The target was a bacterial DUF4258 domain-containing protein.

Target sequence (residues written without a prefix): MINHILSLIDNNEYYITQHAHIEMYEELYTIEDVILGIKNGEIIEQYPEHKRGPCCLISGKTNKNRPIHIVTTTTQEKLIIITVYEPTKPKWISPTKRG

Starting antibody Fv (heavy chain H: and light chain L:, each numbered sequentially): VH: QVQLVQSGAEVRKPGASVTVSCKTSGYTFTDYLIVWVRQAPGQGLEWMGVISPEDGKPYFAQKFKGRVTLTRDTSTSTVFMELSSLRSDDTAIYYCARNLSSEGYIGDYGGLGFWGQGTLVTVSS VL: DIVMTQSPLSLPVTPGEAASISCRSSQSLLTSNGNNYLDWYLQKPGQSPQLLIYLASKRHTGVPHRFSGSGSGTEFTLKISRVEAEDVGVYYCMQTYGPPTFGQGTKVEIK

Here is the predicted structure of the unmutated complex.
Amino acid sequence: MINHILSLIDNNEYYITQHAHIEMYEELYTIEDVILGIKNGEIIEQYPEHKRGPCCLISGKTNKNRPIHIVTTTTQEKLIIITVYEPTKPKWISPTKRG
Amino acid sequence: QVQLVQSGAEVRKPGASVTVSCKTSGYTFTDYLIVWVRQAPGQGLEWMGVISPEDGKPYFAQKFKGRVTLTRDTSTSTVFMELSSLRSDDTAIYYCARNLSSEGYIGDYGGLGFWGQGTLVTVSS
Amino acid sequence: DIVMTQSPLSLPVTPGEAASISCRSSQSLLTSNGNNYLDWYLQKPGQSPQLLIYLASKRHTGVPHRFSGSGSGTEFTLKISRVEAEDVGVYYCMQTYGPPTFGQGTKVEIK
Repeated sequence: MINHILSLIDNNEYYITQHAHIEMYEELYTIEDVILGIKNGEIIEQYPEHKRGPCCLISGKTNKNRPIHIVTTTTQEKLIIITVYEPTKPKWISPTKRG
Repeated sequence: QVQLVQSGAEVRKPGASVTVSCKTSGYTFTDYLIVWVRQAPGQGLEWMGVISPEDGKPYFAQKFKGRVTLTRDTSTSTVFMELSSLRSDDTAIYYCARNLSSEGYIGDYGGLGFWGQGTLVTVSS
Repeated sequence: DIVMTQSPLSLPVTPGEAASISCRSSQSLLTSNGNNYLDWYLQKPGQSPQLLIYLASKRHTGVPHRFSGSGSGTEFTLKISRVEAEDVGVYYCMQTYGPPTFGQGTKVEIK
């Protein structure tokens, strides 16, 4: 799963939804922050029943050590980046643990 | 054929508000971001903000936060930009633009491939 | 904000000659997967801007091959191999690495 995601990122086989674009601007994440977050992250949740098909939650960090969560599809020929946000309390008590 | 058609020129006094419309056609309105860019007379381009017509959610450049509102009407495929508390240095041509769907991207960050004709807003006492 | 600086600001040209416009960013626009998030636009006199180049080097549909983009990181160049009269106008770079910002423009005119 993660190797497929990493291959798609490295081959430019991805796109970012309108929702995720706006979230990136609001959260002050650059496109590099998302790419690095995926590349250095770990899958912490899976959503096999998502409307866009199977997807997962990746928890990673930017090069400024800022935590980042990325929801992306897992099985398609292109990676669809659905949601991007900073994990914060109370919903997340740490970047990998829900409250 | 993709078209973005903007409302006509406006004249306002300082302190007033103005709304510029951008009516789209030739594509699925909710599939692409709409960006607003302005250009003061004799000056360069200035990125103002963006709206997702899919859910109506906007983002504004820091300079314009608090004075700009972006909305859309999906039934008419139209985006509206309202600028309030107008000052003389808001005199500019205001453009709407649609992002380019590049290979492997939907709603990419750049590639403003389609532009409206521009709307002159003049702010004078 | 990422600051984009263009040079020269004014570029008089003779038709048939090559032209080169530089754009420099206050920080790298290169991502770790190898893309440079930089566009080039042309605004002809009395017209709306039009896209020429995206992702630093990719020509938009219908853009003549005499236009080419190059560069990486913080330094980018738009080249016109043989300038034509229809190429006059103001050229802008715009970064898309973060919330977009434009360069100040380069006015190309026939001398």

All structures and binding effects described here were predicted by computation, not measured.

## Trial 1

With H:L33->Y in CDR-H1 and H:P53->H in CDR-H2, predicted affinity fell. The tyrosine kept the leucine's packing against Q18 and H21 in a target helix and added a hydrogen bond to H21. The backbone of H:H53 bonded to Q18, which the proline had only grazed. These gains did not explain the decline.

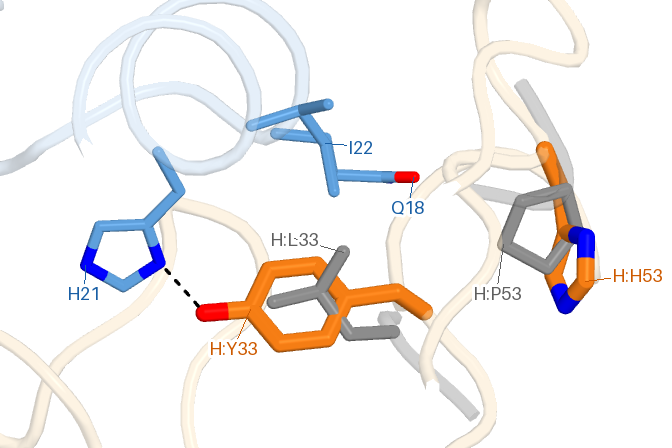
H:L33->Y and H:P53->H near Q18, H21 and I22, with old side chains gray, new ones orange and target residues blue. These views use one predicted model apiece and draw its polar contacts as dashes; the text goes by what most predictions agree on, which may be fewer bonds.

## Trial 2

L:S32->R and L:Y37->E, both in CDR-L1, were predicted to be severely damaging. The serine had hydrogen-bonded to E32 through backbone and side chain, while the tyrosine had bonded to Y14 and rested against I31. The variant could not be placed reliably. Putting a charge beside hydrophobic I31 may have been costly, though either replacement could have been responsible.

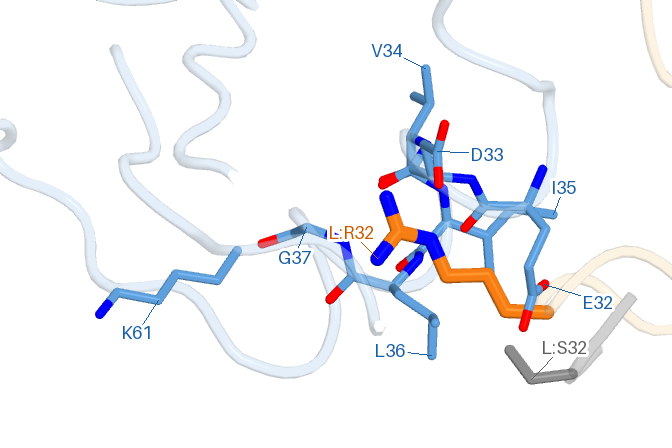
L:S32->R near E32, I35 and L36, with the variant superimposed on the parent's pose.

## Trial 3

Combining H:K57->R and H:Y59->I in CDR-H2 with L:N33->H in CDR-L1 gave a much poorer predicted binder. In the parent sequence, H:K57 formed a salt bridge with E26 and H:Y59 lay against Y25 and E26. L:N33 hydrogen-bonded to N12, Y14 and the I9 backbone, a network that a histidine ring might struggle to reproduce. No dependable pose emerged to test that idea.

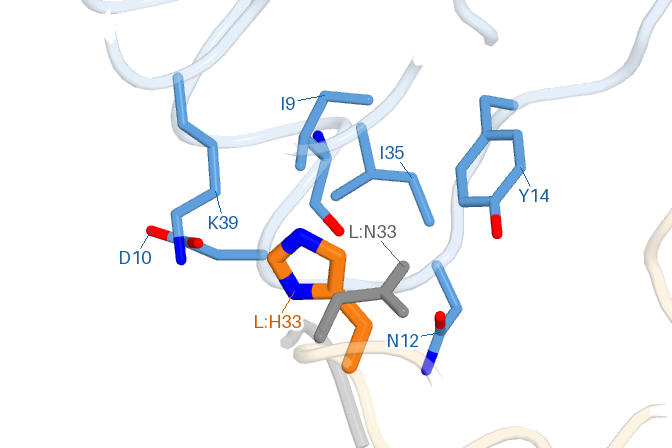
L:N33->H among I9, N12, Y14 and I35.

## Trial 4

H:P58->N in CDR-H2 and H:G107->A in CDR-H3 were predicted to be tolerated. Position H:58 stayed at the fringe of I22 and E26, while the alanine gained contact with Y15 on the target's strand. The extra packing brought no clear benefit, and the starting design remained the parent sequence.

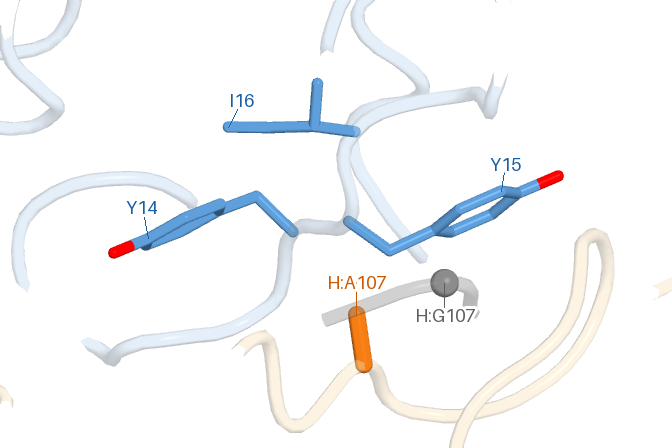
H:G107->A beside Y14, Y15 and I16, with the parent superimposed on the new pose.

## Trial 5

After H:P58->I and L:Y97->W in CDR-L3, the modelled interface deteriorated sharply. L:Y97 had lain against T30 and E32, its backbone bonded to that of I31. The tryptophan instead met H21 and Y25, and L:T31 lost its contacts with E32 and I35. The isoleucine made no lasting contact. The larger ring may have displaced the light chain, but its effect was not isolated.

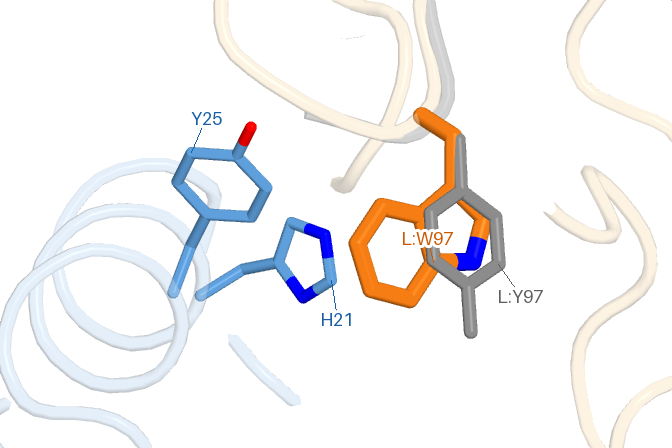
L:Y97->W beside H21 and Y25, with the parent superimposed on the new pose.

## Trial 6

The predicted effect of H:T30->Q in CDR-H1 and L:T31->R in CDR-L1 was strongly negative. H:T30 had bonded to Q18 through its backbone, and L:T31 had nestled against E32 and I35. Arginine might have complemented E32 in charge yet been too long for that space. Without a trustworthy pose, the cause stayed uncertain.

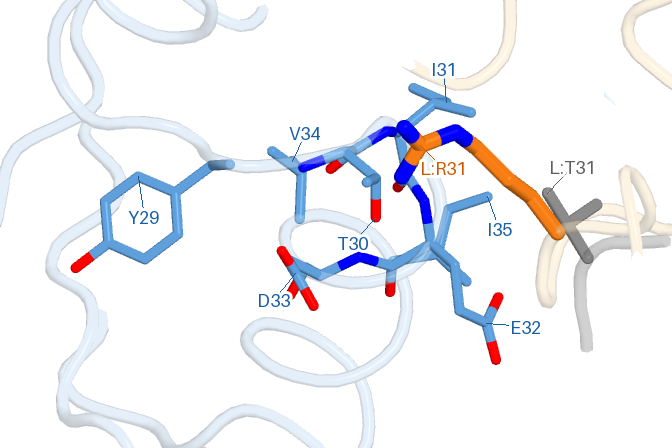
L:T31->R near I31, E32 and I35, with the variant superimposed on the parent's pose.

## Trial 7

H:Y109->F in CDR-H3, together with L:T96->S in CDR-L3, produced a poorer predicted binder. Without its hydroxyl, the ring at H:109 contacted H21 and Y25 rather than I16 and H21. The serine only brushed I31, where the threonine had made no consistent contact. These small shifts offered no clear explanation.

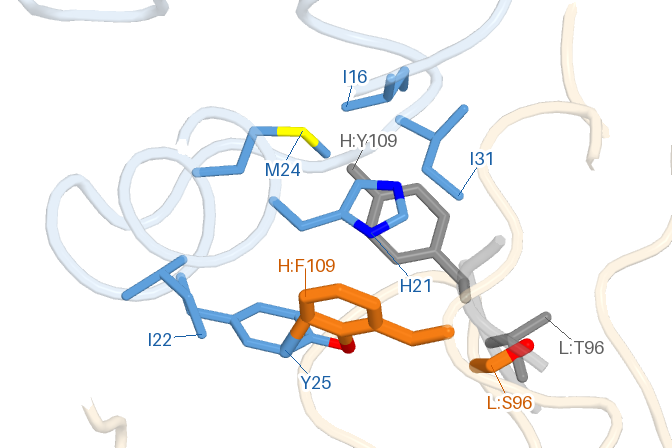
H:Y109->F and L:T96->S near I16, H21, Y25 and I31.

## Trial 8

H:G104->R in CDR-H3, L:S32->D and L:Y97->H were predicted to be damaging. The arginine remained peripheral, but the aspartate exchanged the serine's hydrogen bonds to E32 for a close approach of like charges. The histidine held only T30, losing the backbone bond to I31. The bonds from L:N35 to N12 and L:Y37 to Y14 also disappeared, suggesting a wider loosening of the light chain.

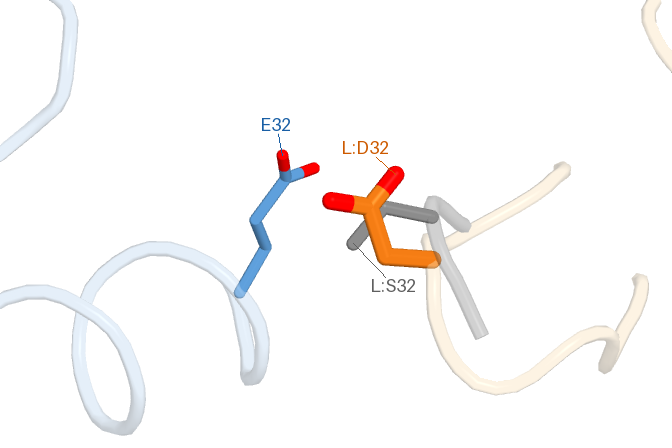
L:S32->D beside E32, with the parent superimposed on the new pose.

## Trial 9

With H:Y109->T and L:Y97->F, predicted affinity rose. The phenylalanine preserved the backbone bond to I31 and the contacts with T30 and E32, and it added packing against I31 itself. A nonpolar ring of nearly the same size plausibly suited that isoleucine. The threonine gave up the contacts with I16 and H21, showing that an aromatic residue at H:109 was dispensable here. Both replacements entered the parent sequence.

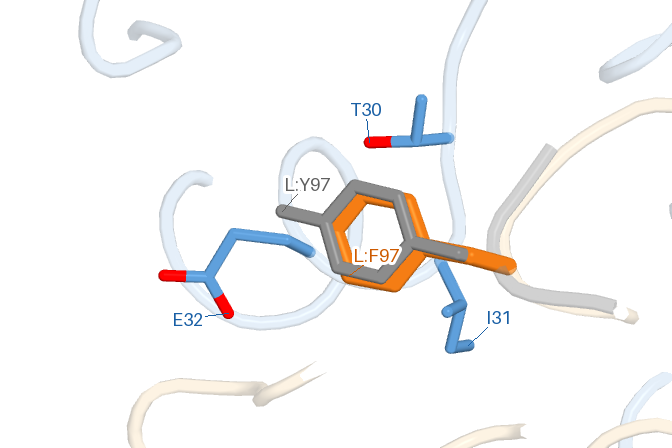
L:Y97->F beside T30, I31 and E32.

## Trial 10

H:Y105->F in CDR-H3 and L:S32->G made the modelled interface deteriorate greatly. The ring at H:105 shifted from the edge of H21 and Y25 to the edge of Y14. Glycine kept the backbone bond to E32 but lacked the serine's bonding hydroxyl, and L:F97 no longer packed against I31. Losing the hydroxyl or loosening the loop may have contributed.

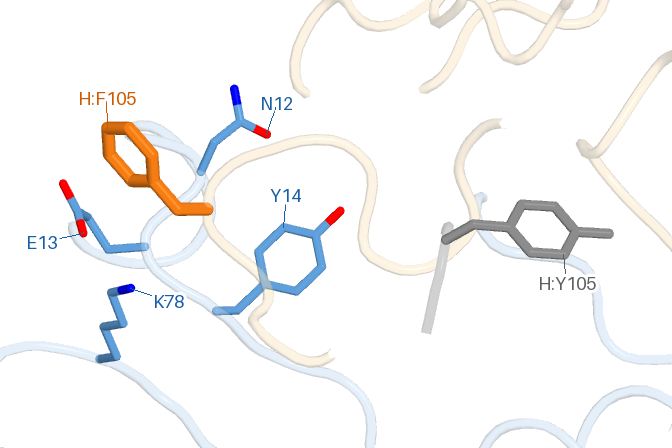
H:Y105->F near N12, E13 and Y14, with the parent superimposed on the new pose.

## Trial 11

Predicted affinity fell steeply with H:L33->Y, L:S32->E and L:N35->Q. The tyrosine touched Q18 but lost H21. The glutamate kept a backbone bond to E32 and reached L36 and K39, yet brought its negative charge close to E32. The longer glutamine contacted N12 without the asparagine's hydrogen bond. Repulsion and poorer bonding geometry were both plausible causes.

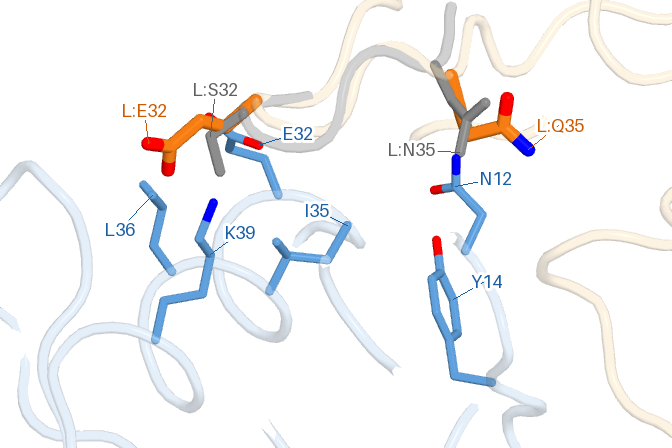
L:S32->E and L:N35->Q near N12, Y14, E32, L36 and K39.

## Trial 12

H:P53->T and H:I106->S in CDR-H3 were predicted to be advantageous. Where proline had scarcely reached Q18, threonine hydrogen-bonded to it through both backbone and side chain. The serine gave up the isoleucine's packing on I16, while neighbouring H:G107 gained a backbone bond with the Y14 backbone. Either set of new polar contacts could have helped, and both replacements were carried forward.

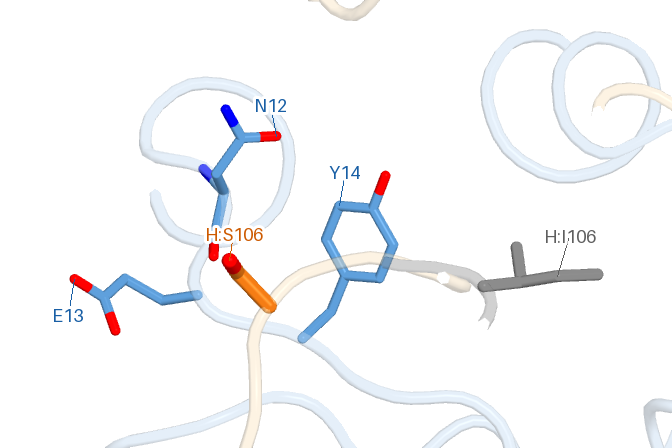
H:I106->S near N12, E13 and Y14, with the parent superimposed on the new pose.

## Trial 13

H:Y32->F in CDR-H1 and H:Y105->R left predicted affinity essentially unchanged. Position H:32 remained marginal to Q18. The arginine packed against Y15, which the tyrosine had only skimmed, and formed a salt bridge with E13. However, the salt bridge from H:E103 to R52 and the backbone bond from L:F97 to I31 were among the losses, perhaps cancelling the gain. Neither replacement was kept.

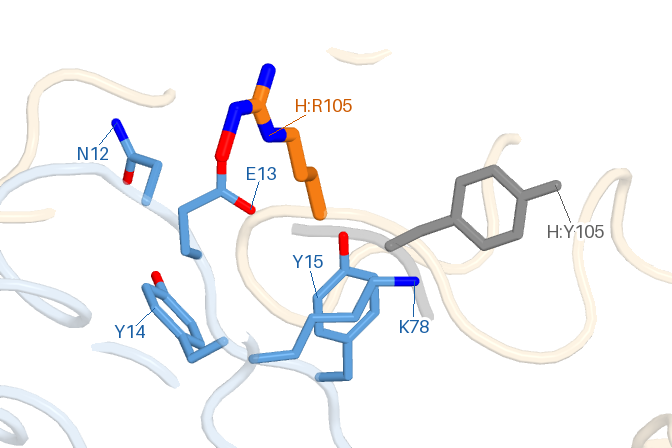
H:Y105->R near E13, Y14 and Y15.

## Trial 14

The predicted effect of H:Y59->S and L:F97->P was neutral. The serine still contacted Y25 and E26, reached I22 and hydrogen-bonded to E26, although H:K57 lost its salt bridge there. Proline gave up the ring's packing but kept the backbone bond to I31. Neither aromatic ring was therefore essential in this combination, but the parent sequence was retained.

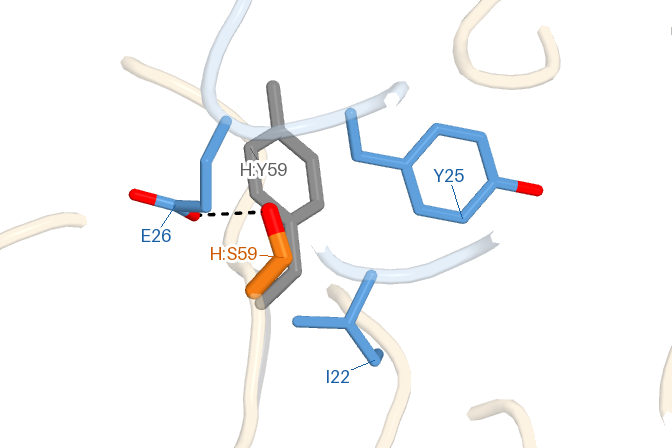
H:Y59->S beside I22, Y25 and E26.

## Trial 15

H:S102->G in CDR-H3, L:H60->F in CDR-L2 and L:P99->I in CDR-L3 yielded a better predicted binder. The isoleucine packed against Y25, as proline had. H:102 stayed peripheral to Y15, and L:60 made no persistent contact. Clearer gains appeared elsewhere in CDR-H3, where H:G107 bonded backbone to backbone with N12, and H:D108 met Y15 and bonded to the I16 backbone. Glycine may have let the loop settle against the strand, though it was not tested alone. All three joined the parent sequence.

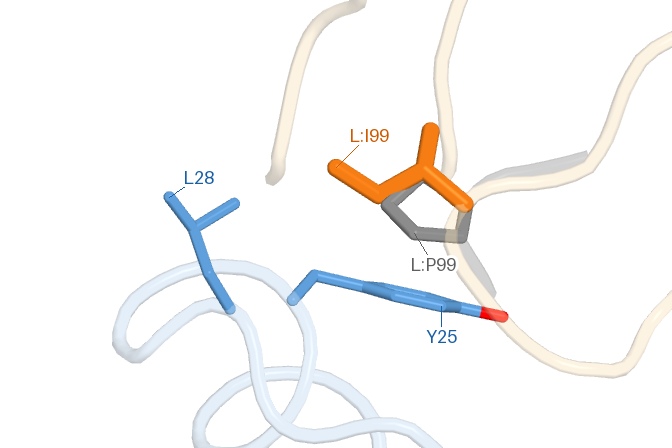
L:P99->I beside Y25 and L28.

## Trial 16

The modelled interface deteriorated with H:S52->G in CDR-H2, L:N35->D and L:I99->E. The aspartate preserved the bond to N12, but glycine removed the serine's bond to Q18, and the glutamate all but lost contact with Y25. H:D108 also let go of Y15 and I16. A charged side chain probably suited the Y25 ring less well than a nonpolar one, though the costs could not be separated.

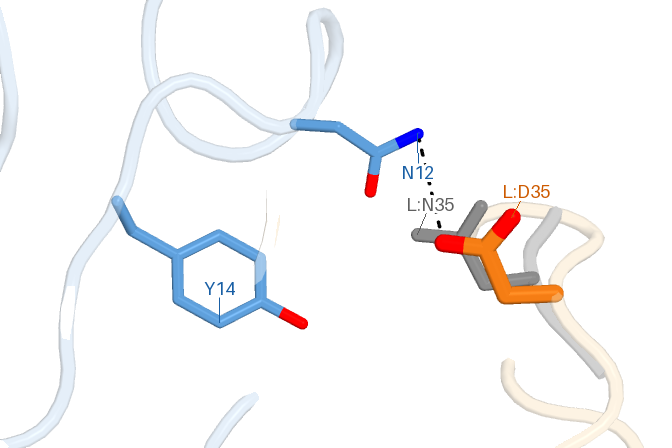
L:N35->D beside N12 and Y14.

## Trial 17

H:G104->N and L:G98->S in CDR-L3 were predicted to be tolerated. The asparagine came just within reach of K78, to which the H:G102 backbone now bonded. The serine, like the glycine, only grazed Y25 and T30. Both positions appeared peripheral, and neither replacement was adopted.

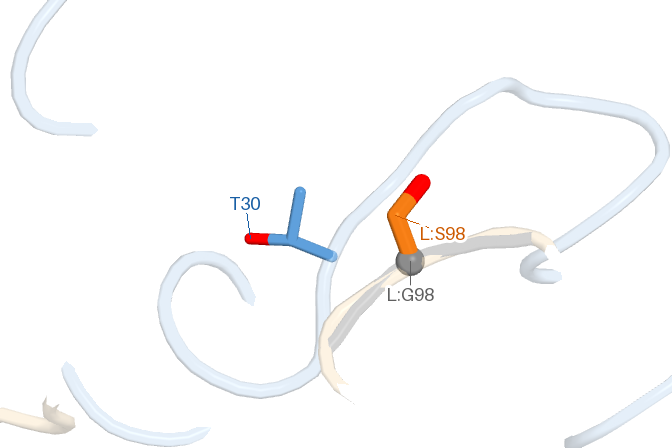
L:G98->S near T30.

## Final design

The best design came from trial 15 and carried H:P53->T, H:S102->G, H:I106->S, H:Y109->T, L:H60->F, L:Y97->F and L:P99->I. It was a much better predicted binder than the starting Fv, with a confidently modelled interface.

Final sequence: VH: QVQLVQSGAEVRKPGASVTVSCKTSGYTFTDYLIVWVRQAPGQGLEWMGVISTEDGKPYFAQKFKGRVTLTRDTSTSTVFMELSSLRSDDTAIYYCARNLSGEGYSGDTGGLGFWGQGTLVTVSS VL: DIVMTQSPLSLPVTPGEAASISCRSSQSLLTSNGNNYLDWYLQKPGQSPQLLIYLASKRFTGVPHRFSGSGSGTEFTLKISRVEAEDVGVYYCMQTFGIPTFGQGTKVEIK

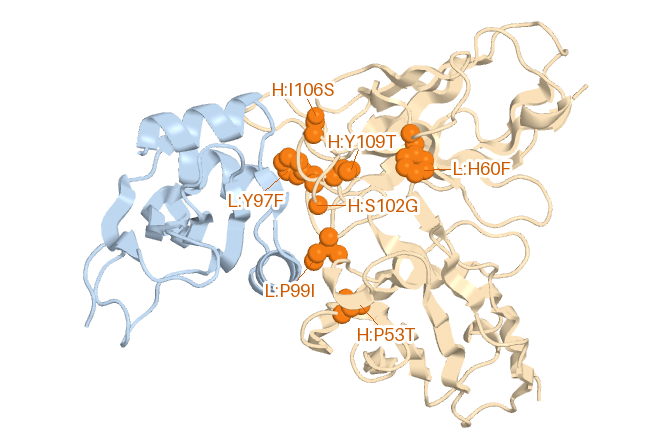
The final complex, with the target pale blue, the binder pale orange and side chains that differ from the start as orange spheres.

## What the target favored

Because replacements were always made in groups, preferences at single positions remained inferences. On the light chain, the predictions favored compact polar residues in CDR-L1: threonine at L:31 against I31 and E32, serine at L:32 bonding to E32, and asparagines at L:33 and L:35 facing N12. Tyrosine at L:37 supplied both a bond to Y14 and packing on I31. At L:97 they favored phenylalanine with its backbone bonded to I31, although proline was tolerated.

On the heavy chain, the predictions favored small hydroxyl-bearing residues at H:52 and H:53 around Q18, with leucine at H:33 against Q18 and H21. Y25 was covered by nonpolar side chains at H:50, L:99 and L:100, while H:K57 and either tyrosine or serine at H:59 served the I22 to E26 surface. In CDR-H3, small residues at H:102, H:106 and H:109 accompanied the gains, with H:G107 bonding to N12 and H:D108 to I16 and H21.

The predictions argued against replacing L:S32, since every variant that did so fared worse, and acidic residues there placed like charges beside E32. Variants with tyrosine at H:33, arginine at L:31, histidine at L:33, glutamate at L:37 or L:99, or tryptophan or histidine at L:97 were also poorer predicted binders.